The starting design is a nanobody aimed at a YCII-related domain-containing protein from the Terrabacteria group. It rests its CDR3 loop against the target's helices and strands, with CDR1 alongside. All structures and binding changes here are computed predictions, not measurements.

Target sequence: MKYMIMMFGGLGDSLASRSPEWIMEMQATMMRMDRDLRESGEVVESRHLTDPTQAATVRFSDGAPTPTDGPFAEIKESLAGYWIVEASHERAVEIASRVVAVTEYPMEIRRVMDEPPQQM

Starting nanobody: EVKLVESGGGLVQPGGSLRLSCAASGFATVILIMGWYRQTPGKQRDLVADITSDGRTDYGDSVKGRFTISRDNTKNTVYLQMNSLKPEDTAVYYCYGKLFFFPSYWGQGTQVTVSS

Predicted starting complex, target first:
Amino acid sequence: MKYMIMMFGGLGDSLASRSPEWIMEMQATMMRMDRDLRESGEVVESRHLTDPTQAATVRFSDGAPTPTDGPFAEIKESLAGYWIVEASHERAVEIASRVVAVTEYPMEIRRVMDEPPQQM
Amino acid sequence: EVKLVESGGGLVQPGGSLRLSCAASGFATVILIMGWYRQTPGKQRDLVADITSDGRTDYGDSVKGRFTISRDNTKNTVYLQMNSLKPEDTAVYYCYGKLFFFPSYWGQGTQVTVSS
């Protein structure tokens, strides 16, 4: 089955209490984990997203679609990137747990469903 | 200290060229994506160009065919060759570096002014 494993972070000053050395060590560990997952054949894709300050949000307001700069104002954390893996649910949870142990940032796991059947 | 330092900005006439450089220092891992964004007052920073550590590029629509991004991984430096410059290219240009998922790092910016 395919699971999207989403990493949230980079909003506000979430790294302000961390030293540059800690950030670089965490990064090195993350890159090794990504490499290992690719070598095992579990990664279907992985993408990095731009900083949340570069986001745009579109809402219906005053009778029309209304774009504004920035992410949704009410969120505490923003999607930073993700893997899609071909794995069991238990394996996806294990992968996410290893990432959280290193980064101390939350991750969310969602099953990627197949394309719905074409009508007619 | 982790930092990105831009150079090469300035004043140029329409149709002219500039070459921007950005040197990264203090990084203990490869910078997965480096690039350039630009900003005019009161607006968000817009993508100019970015380049992955393995050389894949992406360009903003308004600069395709006029600007070329490149990088030297041995010097941790990214370059932007800007040709056929227009008044609309006037902005502060920011160097950008992205690690795995996050964080992202920004330079202090360099002014580019295209004016007769």
């Amino acid at each position: 089955m395919k699971y999207m494993i989403m990493m949230f972070g980079g909003l506000g000053d979430s790294l302000a209490s961390r030293s540059p050395e800690w950030i670089m060590e965490m990064q090195a560990t993350m890159m090794r984990m990504d490499r290992d997952l690719r070598e095992s054949g579990e990664v279907v894709e992985s993408r990095h997203l731009t900083d949340p300050t570069q986001a745009a949000t579109v809402r219906f307001s005053d009778g029309a679609p209304t774009p504004t700069d920035g992410p949704f104002a009410e969120i505490k954390e923003s999607l930073a990137g993700y893997w899609i893996v071909e794995a069991s649910h238990e394996r996806a949870v294990e992968i996410a747990s290893r990432v959280v142990a290193v980064t101390e940032y939350p991750m969310e796991i969602r099953r990627v469903m197949d394309e719905p059947p074409q009508q007619m | 200290e982790v930092k990105l330092v831009e150079s090469g900005g300035g004043l140029v006439q329409p149709g002219g060229s500039l070459r921007l450089s950005c040197a990264a220092s203090g990084f203990a891992t490869v910078i997965l994506i480096m690039g350039w964004y630009r900003q005019t007052p009161g607006k968000q920073r817009d993508l100019v160009a970015d380049i992955t550590s393995d050389g894949r590029t992406d360009y903003g629509d308004s600069v395709k065919g006029r600007f070329t991004i490149s990088r030297d991984n041995t010097k941790n430096t990214v370059y932007l060759q800007m040709n056929s410059l227009k008044p609309e290219d006037t902005a502060v240009y920011y160097c950008y570096g992205k690690l795995f998922f996050f964080p992202s790092y920004w330079g202090q910016g360099t002014q580019v002014t295209v004016s007769s």

Numbering is sequential along each chain, rather than by an antibody scheme. The binder's F100, F101 and F102 form an aromatic cluster at the tip of CDR3, while its framework residues Y37, Q44 and W106 meet the target around Q54. Each variant mutates the baseline, the best nanobody so far.

## Variant 1

In CDR3, L99 touches the target's Q27, and F101 sits among its M7, M30, H48 and W83. What do L99→Q and F101→V do?

Result: Predicted binding falls sharply, and no reliable pose emerges. Valine is probably too small to replace the ring.

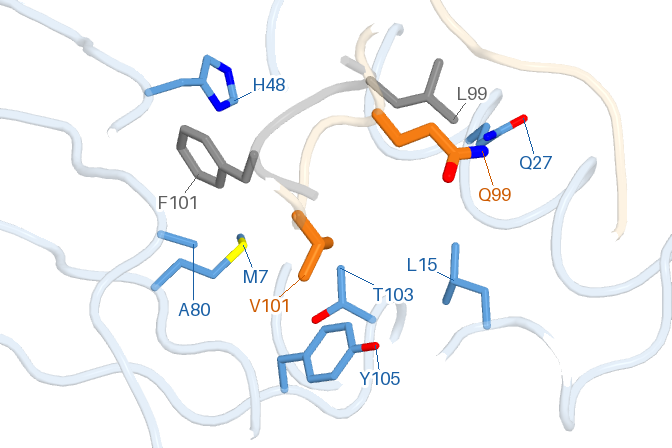
F101→V and L99→Q near target M7, Q27 and H48, with old side chains gray, new ones orange and target residues blue. The close-ups each come from a single predicted structure, whose polar contacts are dashed; some don't hold up in repeat predictions, and the text doesn't count them.

## Variant 2

The binder's T29 meets target Q27 and A28, K98 hydrogen-bonds to the target's L49 backbone, and P103 rests on target L15 and I23. How do T29→S, K98→L and P103→V fare?

Result: They come out far behind in the prediction, with no dependable pose. Losing lysine's polar tip or proline's rigidity could be responsible.

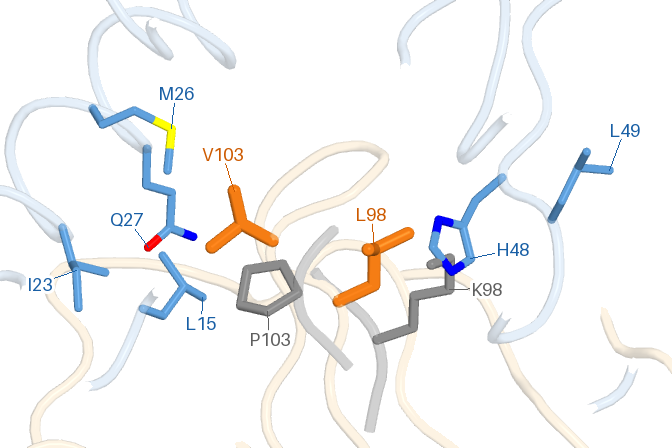
P103→V and K98→L near target L15, I23, H48 and L49.

## Variant 3

V30 in CDR1 touches target M31, while F100 and F101 flank target H48. What follows from V30→I, F100→Y and F101→E?

Result: Binding is predicted to suffer badly, and the pose is uncertain. Burying glutamate's charge among methionines and aromatics is a likely cost.

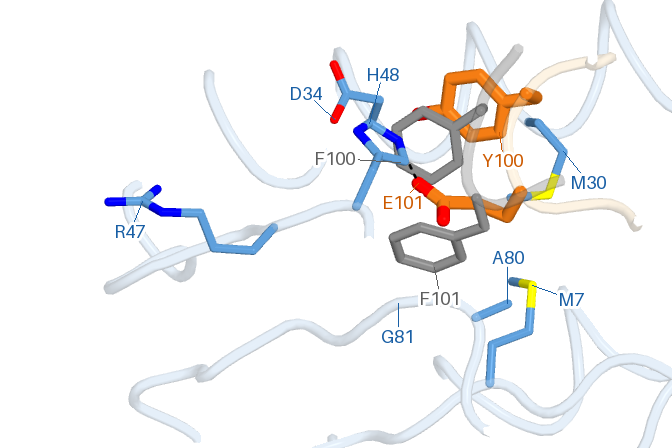
F101→E and F100→Y near target M7, M30, D34 and H48.

## Variant 4

The binder's V30 lies on target M31, F101 lies against the target's strands, and binder Y105 grazes target I23 and M24. What about V30→P, F101→W and Y105→V?

Result: The trio is predicted to improve binding and becomes the baseline. W101 keeps the old ring's neighbors, adds target A80 and hydrogen-bonds to the target's R47 backbone. The backbones of P30 and L32 bond to target Q27, replacing a bond from F100, and V105 reaches target L15. Tryptophan's larger ring and NH donor plausibly help, though the credit cannot be divided.

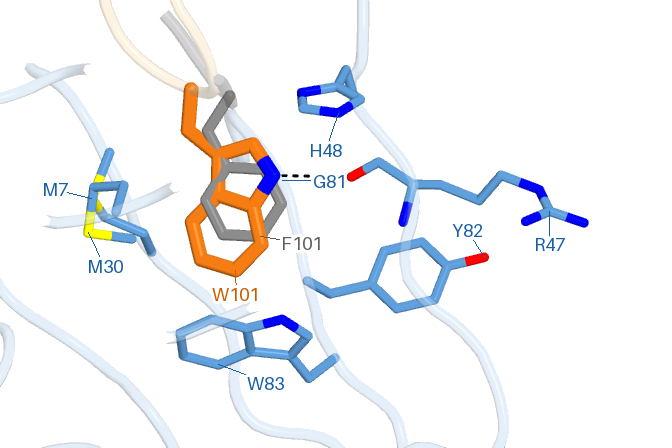
F101→W among target M7, M30, R47, H48 and W83.

## Variant 5

In CDR1, F27 covers target I23 and M24, and I31 skims target Q27. V105 touches target L15. Where do F27→W, I31→Q and V105→Y lead?

Result: This variant falls behind in the prediction. All three new side chains only brush the target, and L32 loses its bond to target Q27. The larger rings may fit less snugly.

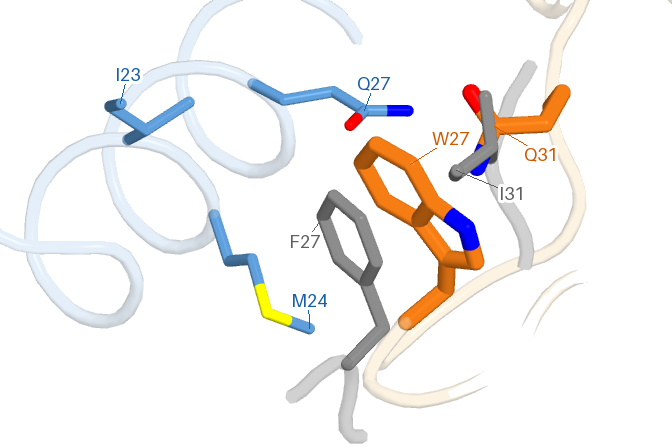
F27→W and I31→Q beside target I23, M24 and Q27.

## Variant 6

P103 now lies along the target's D13–L15 loop, and S104 hydrogen-bonds to target D51. How does CDR3 take P103→A and S104→K?

Result: The prediction is much poorer and yields no trustworthy pose. Although lysine complements aspartate's charge, it may be too long to reproduce serine's bonds.

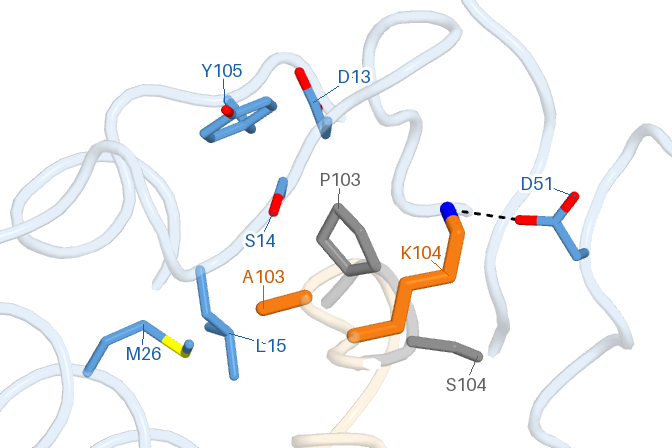
P103→A and S104→K near target D13, S14, L15 and D51.

## Variant 7

P30's backbone bonds to target Q27, F100 contacts target M30, M31, D34 and H48, and S104 holds target D51. What comes of P30→V, F100→I and S104→R?

Result: A large loss of binding is predicted, without a settled pose. Three contact points change together, so the cause is unclear.

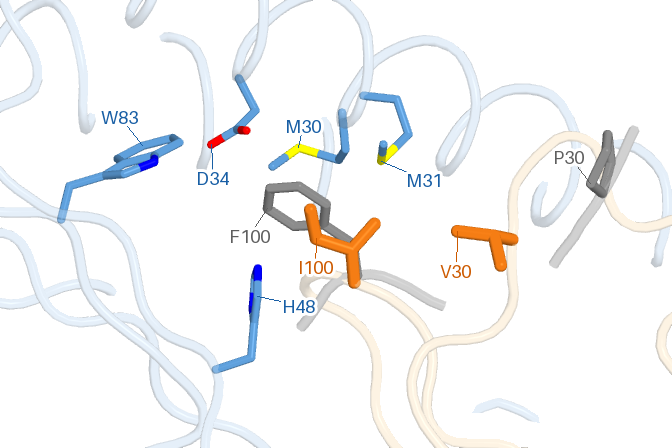
F100→I and P30→V near target M30, M31, D34 and H48.

## Variant 8

T29 leans on target M24, and P103 on the target's D13–L15 loop. What is the effect of T29→L and P103→H?

Result: Predicted binding drops steeply. L29 shifts to target A28, H103 only grazes the loop, and L99 loses its hold on target I23 and Q27. Proline may be shaping CDR3 as well as making contact.

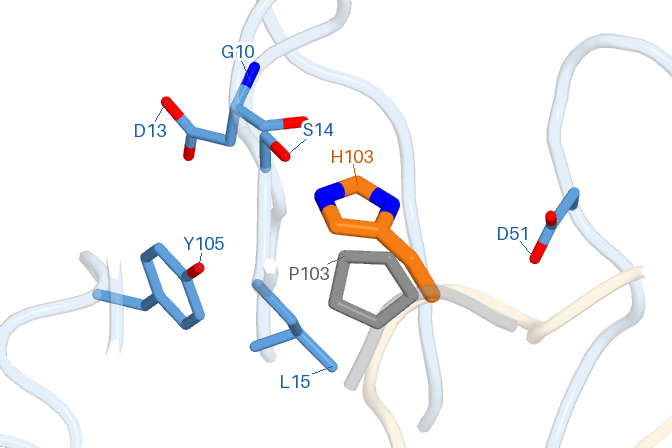
P103→H beside target D13, S14, L15 and D51.

## Variant 9

F27 and L99 both touch target I23, with F27 also on target M24 and L99 on target Q27. How do F27→S and L99→F compare?

Result: They trail the baseline by a wide predicted margin. F99 adds target L15 and M24, but S27 keeps only target M24, and the binder's V2 leaves target I23. Extra contact at 99 seemingly cannot offset the losses nearby.

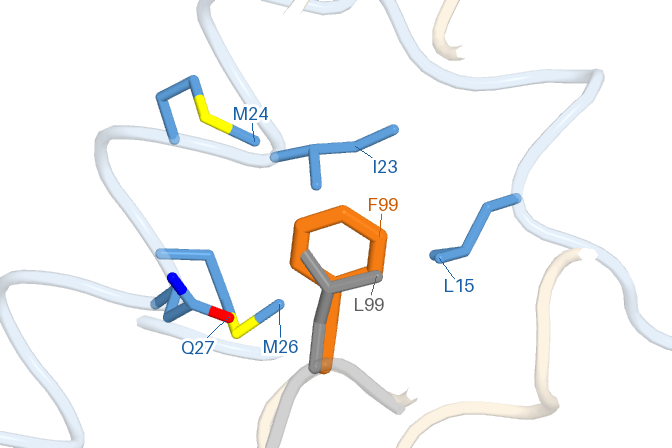
L99→F against target L15, I23, M24 and Q27.

## Variant 10

F27 rests on target I23 and M24, L32 meets target Q27 and M31, and W101 bonds to the target's R47 backbone. What happens with F27→S, L32→Y and W101→F?

Result: The set is predicted to impair binding severely. S27 makes no lasting contact, the bonds from 32 and 101 disappear, and the binder's Y37 leaves target Q54. Binder R56 also nears target R38, a possible repulsion.

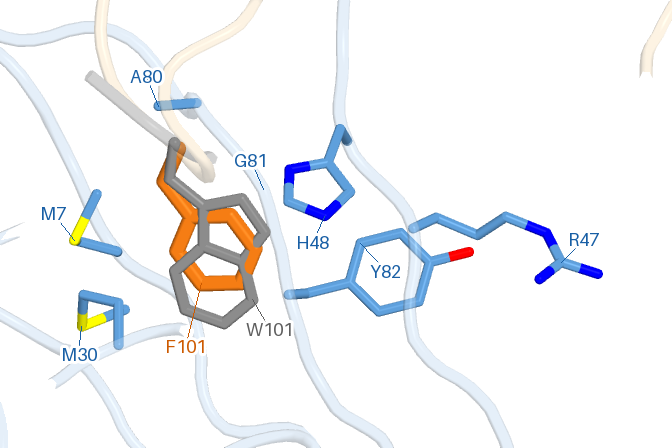
W101→F among target M7, M30, R47 and H48.

## Variant 11

G26 skims target P20, L99 touches target I23 and Q27, and F102 nestles among target residues including M7, L15, M26 and Y105. What do G26→S, L99→T and F102→L bring?

Result: Predicted binding is about level, and the baseline stays. T99 and L102 touch less of the target overall, but the binder's K3 gains hydrogen bonds to the target backbone at L15, A16 and R18, which may compensate.

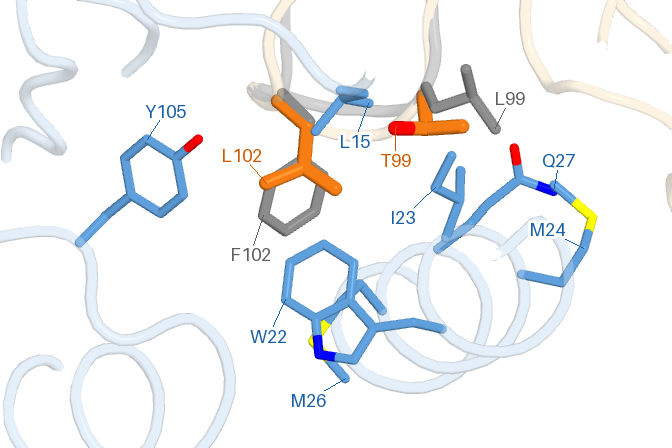
F102→L and L99→T near target L15, W22, M26 and Q27.

## Variant 12

G26 lies lightly against target P20, next to F27 on target I23 and M24. How does CDR1 respond to G26→V and F27→Y?

Result: The pair lands far behind in the prediction. V26 gains nothing, and Y27 has no stable contact. The added hydroxyl may suit this greasy patch poorly, or valine may distort the loop.

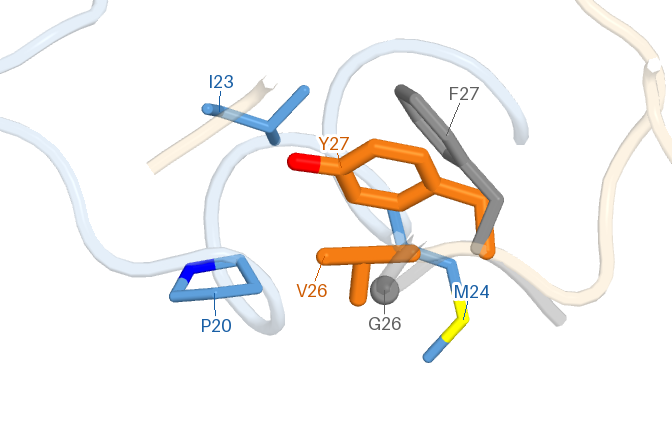
F27→Y and G26→V beside target P20, I23 and M24.

## Variant 13

I31 brushes target Q27, while F100 sits between the target's M30–D34 stretch and H48. What about I31→T with F100→L?

Result: Expected binding is far weaker, with no convincing pose. Leucine is hydrophobic too, but the site may need a flat ring.

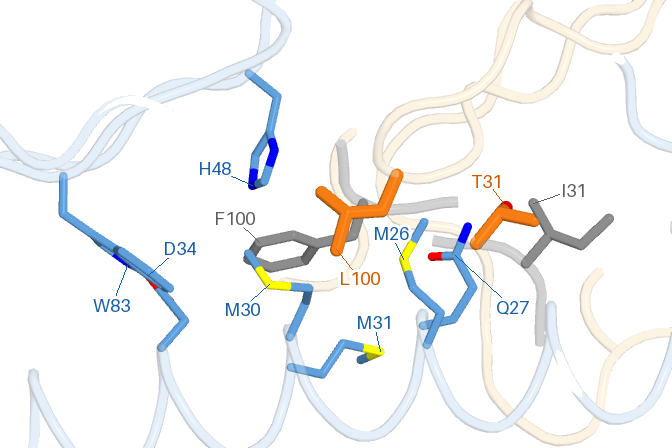
F100→L and I31→T near target Q27, M30, M31 and H48.

## Variant 14

W101 spans target M7, M30, H48 and the A80–W83 strand, and S104 bonds to target D51. Where do W101→L and S104→R leave the design?

Result: It ends up well behind, and the prediction cannot place it reliably. Leucine likely underfills the pocket, while arginine may crowd serine's spot.

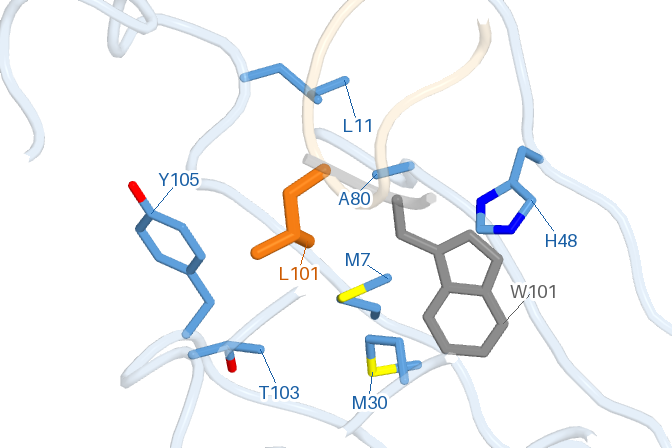
W101→L near target M7, M30, H48 and A80.

## Variant 15

I31 makes slight contact with target Q27, while L32 bonds to it through the backbone and touches target M31. What do I31→V and L32→Q change?

Result: Predicted binding declines heavily. Q32 only grazes the target, and V31 and F27 lack steady contact. T29 gains a bond to target Q27, but P30 and position 32 lose theirs, suggesting that CDR1 has slipped.

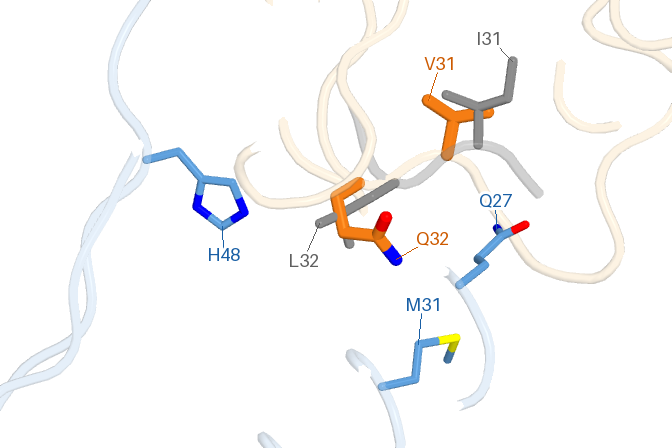
L32→Q and I31→V near target Q27, M31 and H48.

## Variant 16

L99 lies on target I23 and Q27, and F100 reaches target M30, M31, D34 and H48. How do L99→A and F100→R perform?

Result: They are predicted to impair binding greatly, leaving the pose in doubt. Arginine could in principle pair with target D34, but probably suits the neighboring methionines poorly.

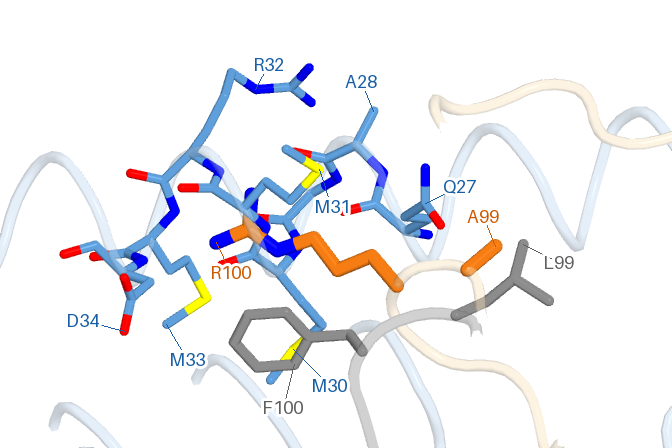
F100→R and L99→A, laid onto the baseline's pose, near target Q27, M30, M31 and D34.

## Variant 17

L32 contacts target Q27 and M31, and I33 just reaches target H48. What is the outcome of L32→Y and I33→S?

Result: The prediction is much worse. Y32 keeps leucine's contacts and adds target H48, while S33 loses touch and P103 leaves target D13 and S14. These changes do not readily explain so large a drop.

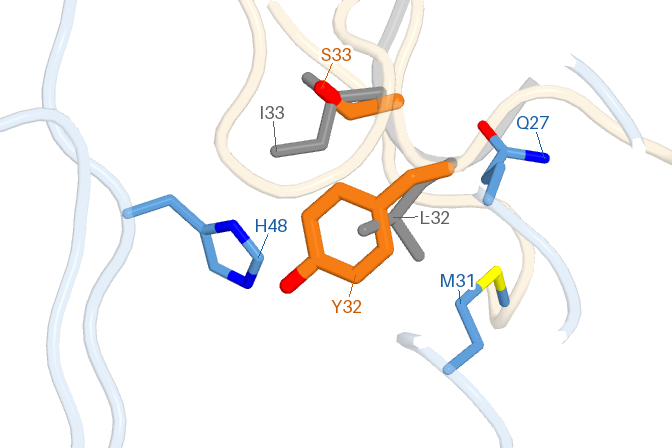
L32→Y and I33→S near target Q27, M31 and H48.

## Variant 18

I33 grazes target H48, and L99 rests on target I23 and Q27. What do I33→F and L99→M do?

Result: The pair comes out ahead in the prediction and becomes the baseline. F33 now presses against target H48, and M99 keeps leucine's partners, although K98 loses its bond to the target's L49 backbone. The ring may close a gap, but methionine could contribute too.

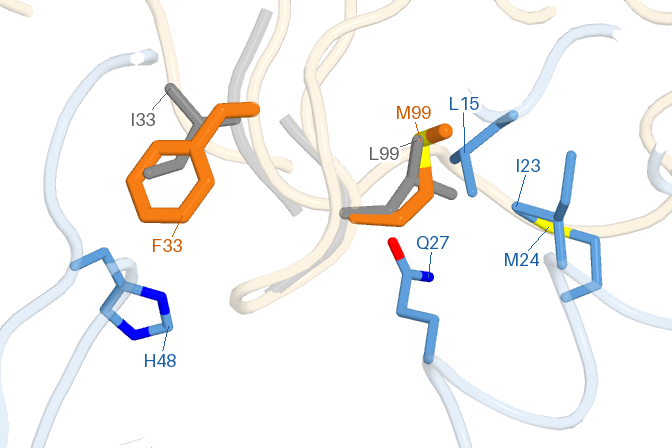
L99→M and I33→F beside target I23, Q27 and H48.

## What the predictions favor

The best design overall is variant 18, carrying V30→P, I33→F, L99→M, F101→W and Y105→V. Its predicted interface is moderately confident.

Final nanobody: EVKLVESGGGLVQPGGSLRLSCAASGFATPILFMGWYRQTPGKQRDLVADITSDGRTDYGDSVKGRFTISRDNTKNTVYLQMNSLKPEDTAVYYCYGKMFWFPSVWGQGTQVTVSS

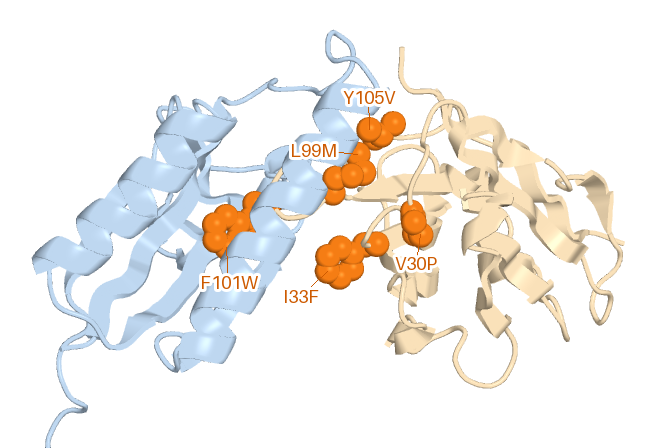
The final complex, with the target pale blue, the binder pale orange and side chains that differ from the start as orange spheres.

Every variant combines mutations, so preferences at single positions are inferences. The predictions favor an aromatic CDR3 core: phenylalanine at 100 against target M30, M31 and H48, and tryptophan at 101 against the strands. Position 102 appears to accept phenylalanine or leucine. Around that core, they favor methionine at 99, lysine at 98 for its salt bridge to target D51, proline at 103, serine at 104 and valine at 105.

In CDR1, they favor phenylalanine at 27 on target I23 and M24, proline at 30 and leucine at 32 with backbones bonded to target Q27, and phenylalanine at 33 on target H48. The framework contacts around target Q54 persist, though their side chains are never varied.

The changes to avoid, going by the predictions, are small or charged residues at 100 and 101, long basic side chains at 104, and replacements for the binder's F27, L32 or P103.